# Side-chain replacements in a nanobody against methionine aminopeptidase

The starting design is a 121-residue nanobody that meets methionine aminopeptidase from Saccharolobus solfataricus with all three of its binding loops, CDR1 to CDR3.

Target sequence: MTEDELNKLLLAGKIAAKARDEVSLDVKASAKVLDICEEVESIIIENKAFPSFPCNISINSEAAHYSPTINDEKRIPEGAVVKLDLGAHIDGFISDTAITISLDSRYQRLLDASKTALEAAITNFKAGLSIGEIGRVIEKVIRAQGYKPIRNLGGHLIRRYELHAGVFIPNVYERGLGVIQSDSVYAIEPFATDGGGEVVEGKSITIYSLKNPNIKGLSSRENELIDFIYTRFNYLPFSERWLKEFSTNVDELRNNIKNLVKKGALRGYPILIEIKKGVVSQFEHTVIVKGDSIIVSTKSL

Starting nanobody: QVQLVESGGGVVQPGRSLRLSCAASGFTFSYHDMGWYRQAPGKQRELVASISSSGGSTNYADSVKGRFTISRDNSKNTMYLQMNSLKPEDTAVYYCAAGRYYEWGLSYDYWGQGTQVTVSS

Folding the sequences together gives this model.
Amino acid sequence: MTEDELNKLLLAGKIAAKARDEVSLDVKASAKVLDICEEVESIIIENKAFPSFPCNISINSEAAHYSPTINDEKRIPEGAVVKLDLGAHIDGFISDTAITISLDSRYQRLLDASKTALEAAITNFKAGLSIGEIGRVIEKVIRAQGYKPIRNLGGHLIRRYELHAGVFIPNVYERGLGVIQSDSVYAIEPFATDGGGEVVEGKSITIYSLKNPNIKGLSSRENELIDFIYTRFNYLPFSERWLKEFSTNVDELRNNIKNLVKKGALRGYPILIEIKKGVVSQFEHTVIVKGDSIIVSTKSL
Amino acid sequence: QVQLVESGGGVVQPGRSLRLSCAASGFTFSYHDMGWYRQAPGKQRELVASISSSGGSTNYADSVKGRFTISRDNSKNTMYLQMNSLKPEDTAVYYCAAGRYYEWGLSYDYWGQGTQVTVSS
Repeated sequence: MTEDELNKLLLAGKIAAKARDEVSLDVKASAKVLDICEEVESIIIENKAFPSFPCNISINSEAAHYSPTINDEKRIPEGAVVKLDLGAHIDGFISDTAITISLDSRYQRLLDASKTALEAAITNFKAGLSIGEIGRVIEKVIRAQGYKPIRNLGGHLIRRYELHAGVFIPNVYERGLGVIQSDSVYAIEPFATDGGGEVVEGKSITIYSLKNPNIKGLSSRENELIDFIYTRFNYLPFSERWLKEFSTNVDELRNNIKNLVKKGALRGYPILIEIKKGVVSQFEHTVIVKGDSIIVSTKSL
Repeated sequence: QVQLVESGGGVVQPGRSLRLSCAASGFTFSYHDMGWYRQAPGKQRELVASISSSGGSTNYADSVKGRFTISRDNSKNTMYLQMNSLKPEDTAVYYCAAGRYYEWGLSYDYWGQGTQVTVSS
């Protein structure tokens, strides 16, 4: 990892933390989810970075993978528990961070469970440690608070232009996942719930990424859309909201995206929902492992 | 060592049934979502059915809804696919897969070698 690469990672983290901390103050009952996520994305762009993925805003039993659509009218309910998940990149050097805000004080202990689990995981995070031991730490903290970790969702290795680079950071103890590597970047994201501790796919798909740009049999318009996506986002996730410049006809745009997913050119990311409809809390930081040192790139300023 | 071993494939006449099994070892089976995929000659591999880690939620491709049933027994580390009312279009190699959700979608990290299902008169 060069000094230039490290500086880009640190700056991307600082920008994501700024967006997270400033916009979290606007998470209130009746606020439009679209306004919240556009504010996040605007702060990132105004600070000369790019969103590394669409701002996620997940409510109550929704664990992950909802981003507002074009002209989205969804509003935050009274008493909601809201996960705000966002990231920034500079030249493909990525930050990924999340916070949970509860508008119902009865859920504060649930929030504390995932937040304290994140702090404990970071404290134990070092090169050479078994990755499954991070899962053990997270699991113990969450269960000690009377909640369940989500066992089929977790953190991940990050590489340049790769949000998920093939290494899983679990929320429960597990053997055989290898060890934490030096000169590496990880997202650590404990999920706690008062439900069953498992996510399942819902029907809504609002986030996509490029999967295979070389699919044959596409229309001219479909190939133009793929070229637009690749040029702007590389293989990073994107929202239909970021494609308005390509097409002002929303129905046509959505049909093109649907066809490209069906044909295998794009991947869709269905919303993830807690299986028992339990409330979910998530906190997330990006951690840089450099030699024997740990740097939390997304820590508050 | 992770292994997923499919069994129960074969040659059957249209309208008949088969039951596939997938025996898993070398990982924590109950932590993984499981899926059956199939690949016909000259076609892309497609998801047939999936089941959540507890077995509490299932999904099916439109082409098999009402005919196929996925299930799992976490005490036996085994997943099943009951395939009823088989059609020639169901002819494919069927693969067992195990995965989990990373922040960016389900990733199937473990795959079986596949079992052939042939539906012909």

Residues are numbered sequentially along each chain, not by an antibody scheme. Every structure here is predicted, and every effect is computed from the modelled interface rather than measured.

In CDR1, Tyr31 rests against target Arg151 and Val172. In CDR2, Ser52, Ser53 and Ser54 hydrogen-bond to target Glu198. CDR3 makes the broadest contact: Arg100 forms a salt bridge with target Glu174, Tyr101 pairs its backbone with target Asn152 and Gly154, and Tyr102 lies against target His164 and Phe168. Further along this loop, Glu103 sits among acidic target residues and Trp104 occupies a largely hydrophobic patch.

## CDR3 at the acidic cluster

With Glu103→Lys, the nanobody's predicted grip on the target neither tightens nor loosens. The glutamate lies close to the like charges of target Asp85, Asp96, Glu189 and Glu284, whereas lysine forms salt bridges with all but Glu189. Elsewhere, binder Ser107 gains a hydrogen bond to target His164, and binder Trp104 loses contact with target Tyr269. The contacts do not explain why better charge pairing brings no gain. The starting design remains the current lead.

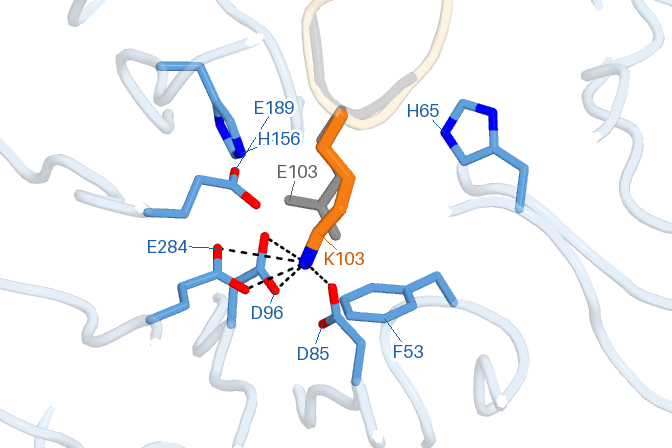
Glu103→Lys, with the old side chain in gray, the new one in orange, and target residues including Asp85, Asp96, Glu189 and Glu284 in blue. These views use one predicted model apiece and draw its polar contacts as dashes; a bond that most other predictions lack is treated as absent in the text.

## CDR1 and the edge of CDR3

The design combining His32→Tyr and Leu106→Val is predicted to be a roughly neutral change. His32 only grazes target Glu174, while the longer tyrosine hydrogen-bonds to it. Leu106 has a marginal contact with target Arg267, and the shorter valine keeps no consistent partner. The current lead is unchanged.

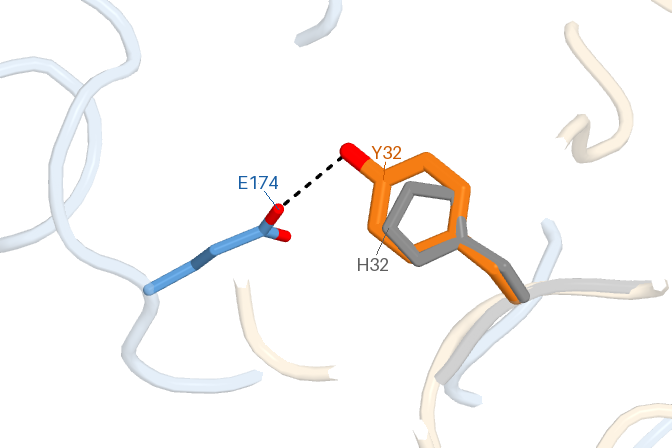
His32→Tyr beside target Glu174.

When His32→Tyr is tried alone, modelled binding rises. The tyrosine both hydrogen-bonds to target Glu174 and lies against it, a plausible fit for a ring bearing a hydroxyl donor. Comparison with the previous design suggests that Leu106→Val offsets this benefit. The Tyr32 design becomes the current lead.

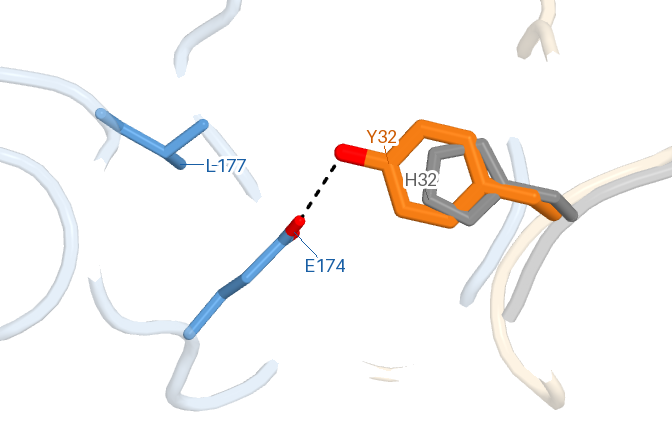
His32→Tyr with target Glu174 and Leu177.

## Along CDR3

Predicted binding after Tyr108→Phe is about the same. Neither ring holds a stable contact with the target, so the hydroxyl appears dispensable. Binder Tyr101 loses its backbone bond to target Gly154 and its contacts with Leu153 and Val199, at no evident cost. The replacement is not carried forward.

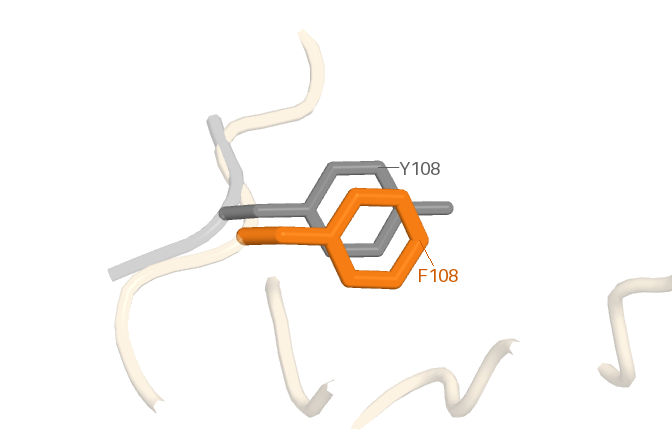
Tyr108→Phe, with no target residue near enough to be drawn.

Computed binding of the target after Tyr101→Trp remains comparable. Tryptophan preserves the backbone pairing and covers the same target surface, including Leu153, Val199 and Leu272. The hydrogen bond to target Glu201 disappears, as does that between binder Ser52 and target Glu198. Backbone pairing and aromatic bulk may therefore matter more here than the hydroxyl. The current lead keeps Tyr101.

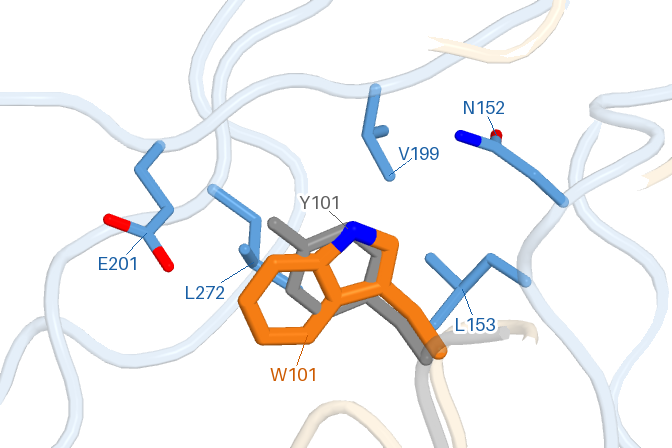
Tyr101→Trp among target Asn152, Leu153, Val199, Glu201 and Leu272.

The modelled grip of the Glu103→Asp design is neither tighter nor looser. Aspartate gives up hydrogen bonds to target His65 and His156, but gains a backbone bond to Gly154 and contact with Glu189. Its negative charge still faces the acidic cluster, so the exchange probably leaves the balance much as it was. Glu103 stays.

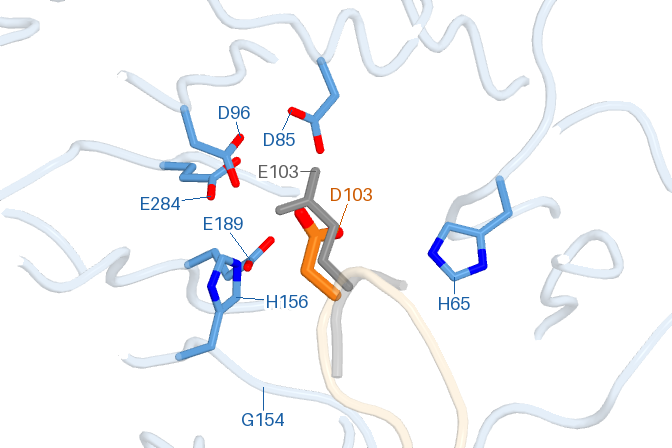
Glu103→Asp with target His65, Gly154, His156 and the surrounding acidic residues.

## CDR2 near target Glu198 and Val200

Ser54→Gln gives what is predicted to be a far worse binder. Serine hydrogen-bonds to target Glu198 through both backbone and side chain. The glutamine design cannot be placed reliably on the target, so its contacts are unknown; one possibility is that the longer side chain does not fit this close network. The replacement is dropped.

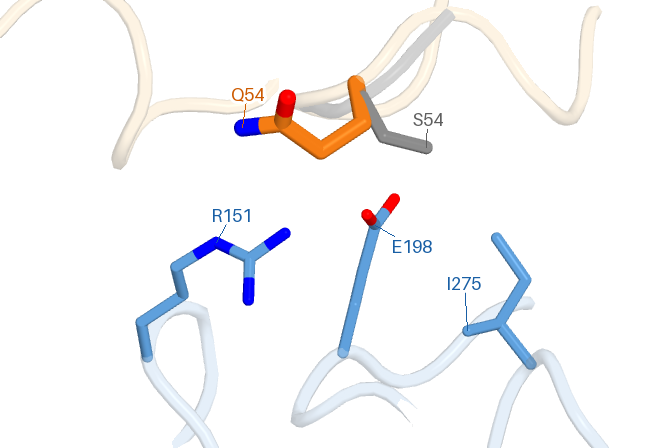
Ser54→Gln near target Arg151, Glu198 and Ile275.

With Ser57→Arg, computed binding rises slightly. Both residues rest against target Val200, so the contacts do not account for the difference. A positive charge near target Glu201 might help, although no salt bridge appears. This design becomes the current lead.

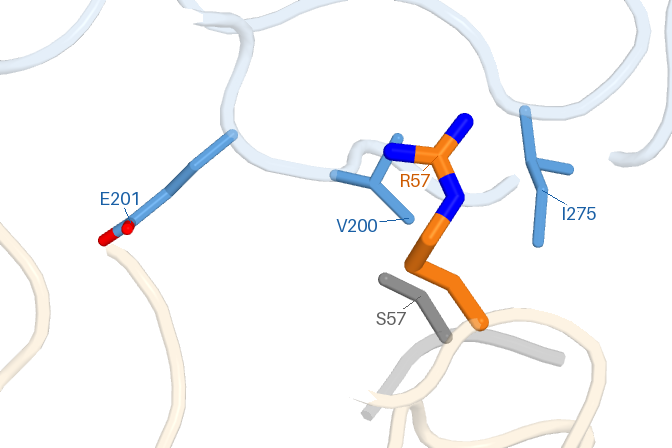
Ser57→Arg with target Val200, Glu201 and Ile275.

Binding after Ser54→Thr and Arg57→Ser is predicted to be far weaker. No dependable arrangement emerges, leaving the fate of the contacts with target Glu198 and Val200 unclear. Restoring Ser57 merely undoes a slight gain, which points to Thr54 as the main cause. Threonine retains a hydroxyl, so even its extra methyl group may be too much here. Neither replacement is kept.

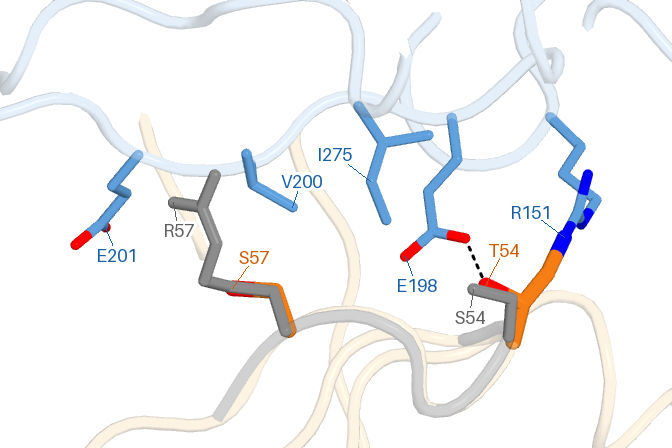
Ser54→Thr and Arg57→Ser with target residues including Arg151, Glu198 and Val200.

## The CDR3 tip and supporting positions

After Glu103→Lys, Trp104→Phe and Ser107→Tyr together, predicted binding of the target improves. Lysine replaces like-charge proximity with salt bridges to target Asp85, Asp96, Glu189 and Glu284. Phenylalanine keeps the hydrophobic contacts with target Phe53, Leu163, Ile207, Pro237 and Tyr269, losing His164 and adding Asn56. Tyr107 reaches target His164 and Arg267, where serine had no lasting partner.

Lys103 alone was neutral in the starting design, and the other replacements are not tested singly, so the gain belongs to the set. All three pass into the current lead.

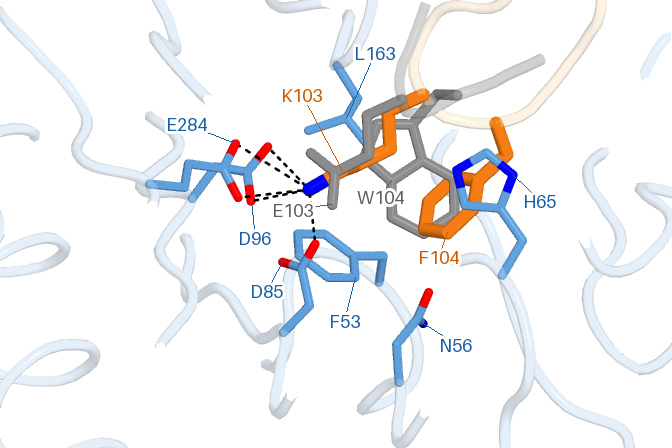
Glu103→Lys and Trp104→Phe with target residues including Phe53, Asp85, Asp96, Leu163 and Glu284.

The predicted grip loosens in the design carrying Ser53→Gly, Tyr102→His and Tyr110→His. Glycine loses the serine's side-chain hydrogen bonds to target Arg151 and Glu198, and binder Ser30 also releases Arg151. His102 gains a hydrogen bond to target His164 but no longer reaches Val167, while His110 loses a faint contact with target Leu177. A thinner polar network around CDR2 is a plausible cause, though no replacement is isolated. The current lead stands.

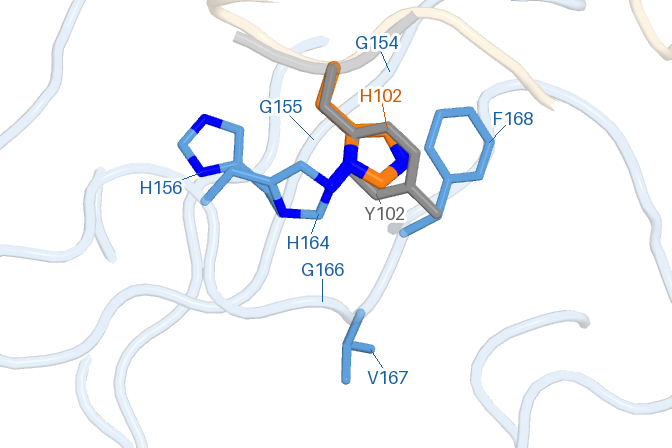
Tyr102→His with target residues including His164, Val167 and Phe168.

Lys103→His with Phe104→Gln is expected to make a far worse binder. Histidine hydrogen-bonds to target Asp85 and Asp96 but forms none of the lysine's salt bridges. Glutamine still touches target Leu163 and Pro237, yet loses Phe53 and Ile207, among others. A polar amide probably suits this patch poorly, although its effect cannot be separated from that of the histidine. Both are discarded.

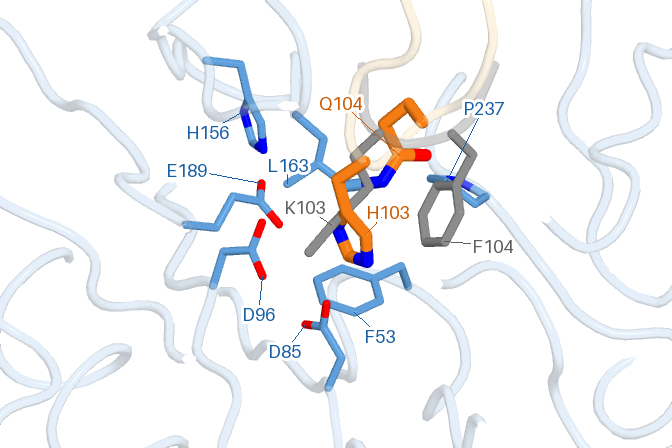
Lys103→His and Phe104→Gln with target residues including Phe53, Asp85, Asp96, Leu163 and Pro237.

When Ser50→Arg, Tyr102→His and Phe104→Met are tried together, modelled binding holds steady. Arg50 makes a salt bridge to target Glu201 from a previously unengaged position. His102 again trades contact with target Val167 for a hydrogen bond to His164. Methionine covers less of the target patch but retains Leu163, Pro237 and Tyr269. Gains and losses may cancel, or each may be small. The current lead is retained.

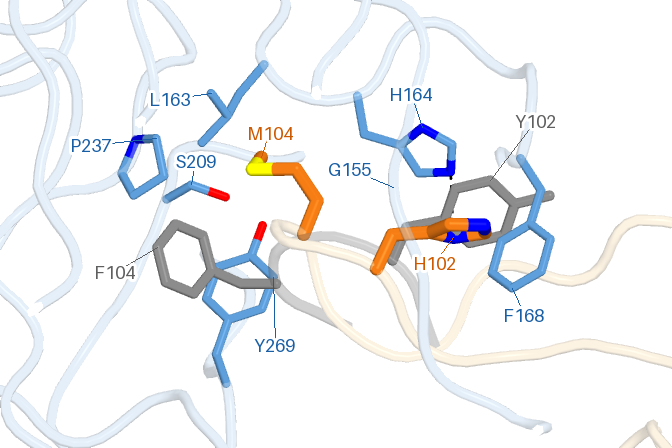
Phe104→Met and Tyr102→His with target residues including Leu163, His164, Phe168, Pro237 and Tyr269.

Computed binding after Lys103→Gly and Phe104→Met is essentially the same. Glycine gives up every salt bridge and makes only a backbone hydrogen bond to target His65, while methionine lies against target Leu163, Ile207, Pro237 and Tyr269. The salt bridges thus appear dispensable in this setting, and their loss alone is unlikely to explain the His103/Gln104 result. These replacements are not adopted.

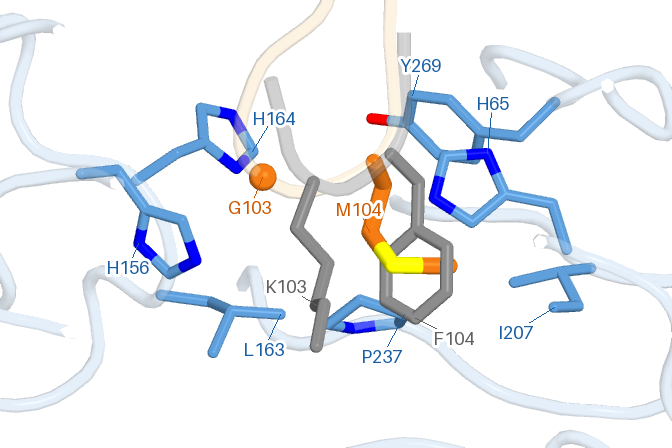
Phe104→Met and Lys103→Gly with target residues including His65, Leu163, Ile207, Pro237 and Tyr269.

## The whole interface

The best design carries His32→Tyr, Ser57→Arg, Glu103→Lys, Trp104→Phe and Ser107→Tyr. It is predicted to bind far better than the starting design, with a confidently modelled interface.

Final nanobody: QVQLVESGGGVVQPGRSLRLSCAASGFTFSYYDMGWYRQAPGKQRELVASISSSGGRTNYADSVKGRFTISRDNSKNTMYLQMNSLKPEDTAVYYCAAGRYYKFGLYYDYWGQGTQVTVSS

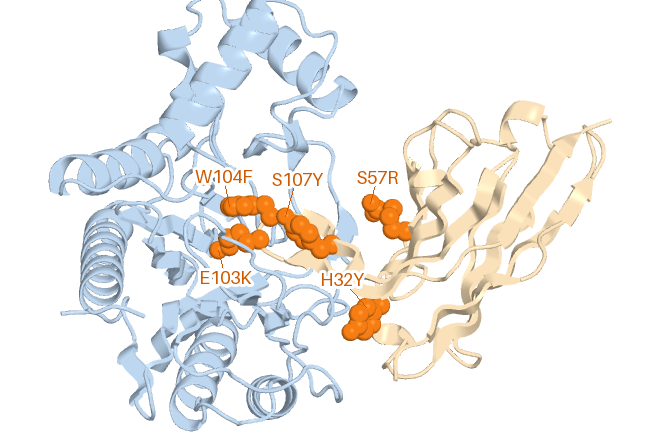
The final complex, with the target in pale blue, the binder in pale orange, and side chains that differ from the start as orange spheres.

The predictions favor serines at binder positions 53 and 54 against target Glu198, tyrosine at 32 against target Glu174 and, slightly, arginine at 57. In CDR3, they favor an aromatic residue at 101 with its backbone paired to the target, and Lys103, Phe104 and Tyr107 as a group. Position 104 appears to need hydrophobic character, with methionine tolerated in combination, whereas 103 accepts more variety than its acidic surroundings suggest.

The predictions argue most strongly against enlarging Ser54 or pairing His103 with Gln104. They also disfavor the combination of Gly53, His102 and His110, and probably valine in place of Leu106.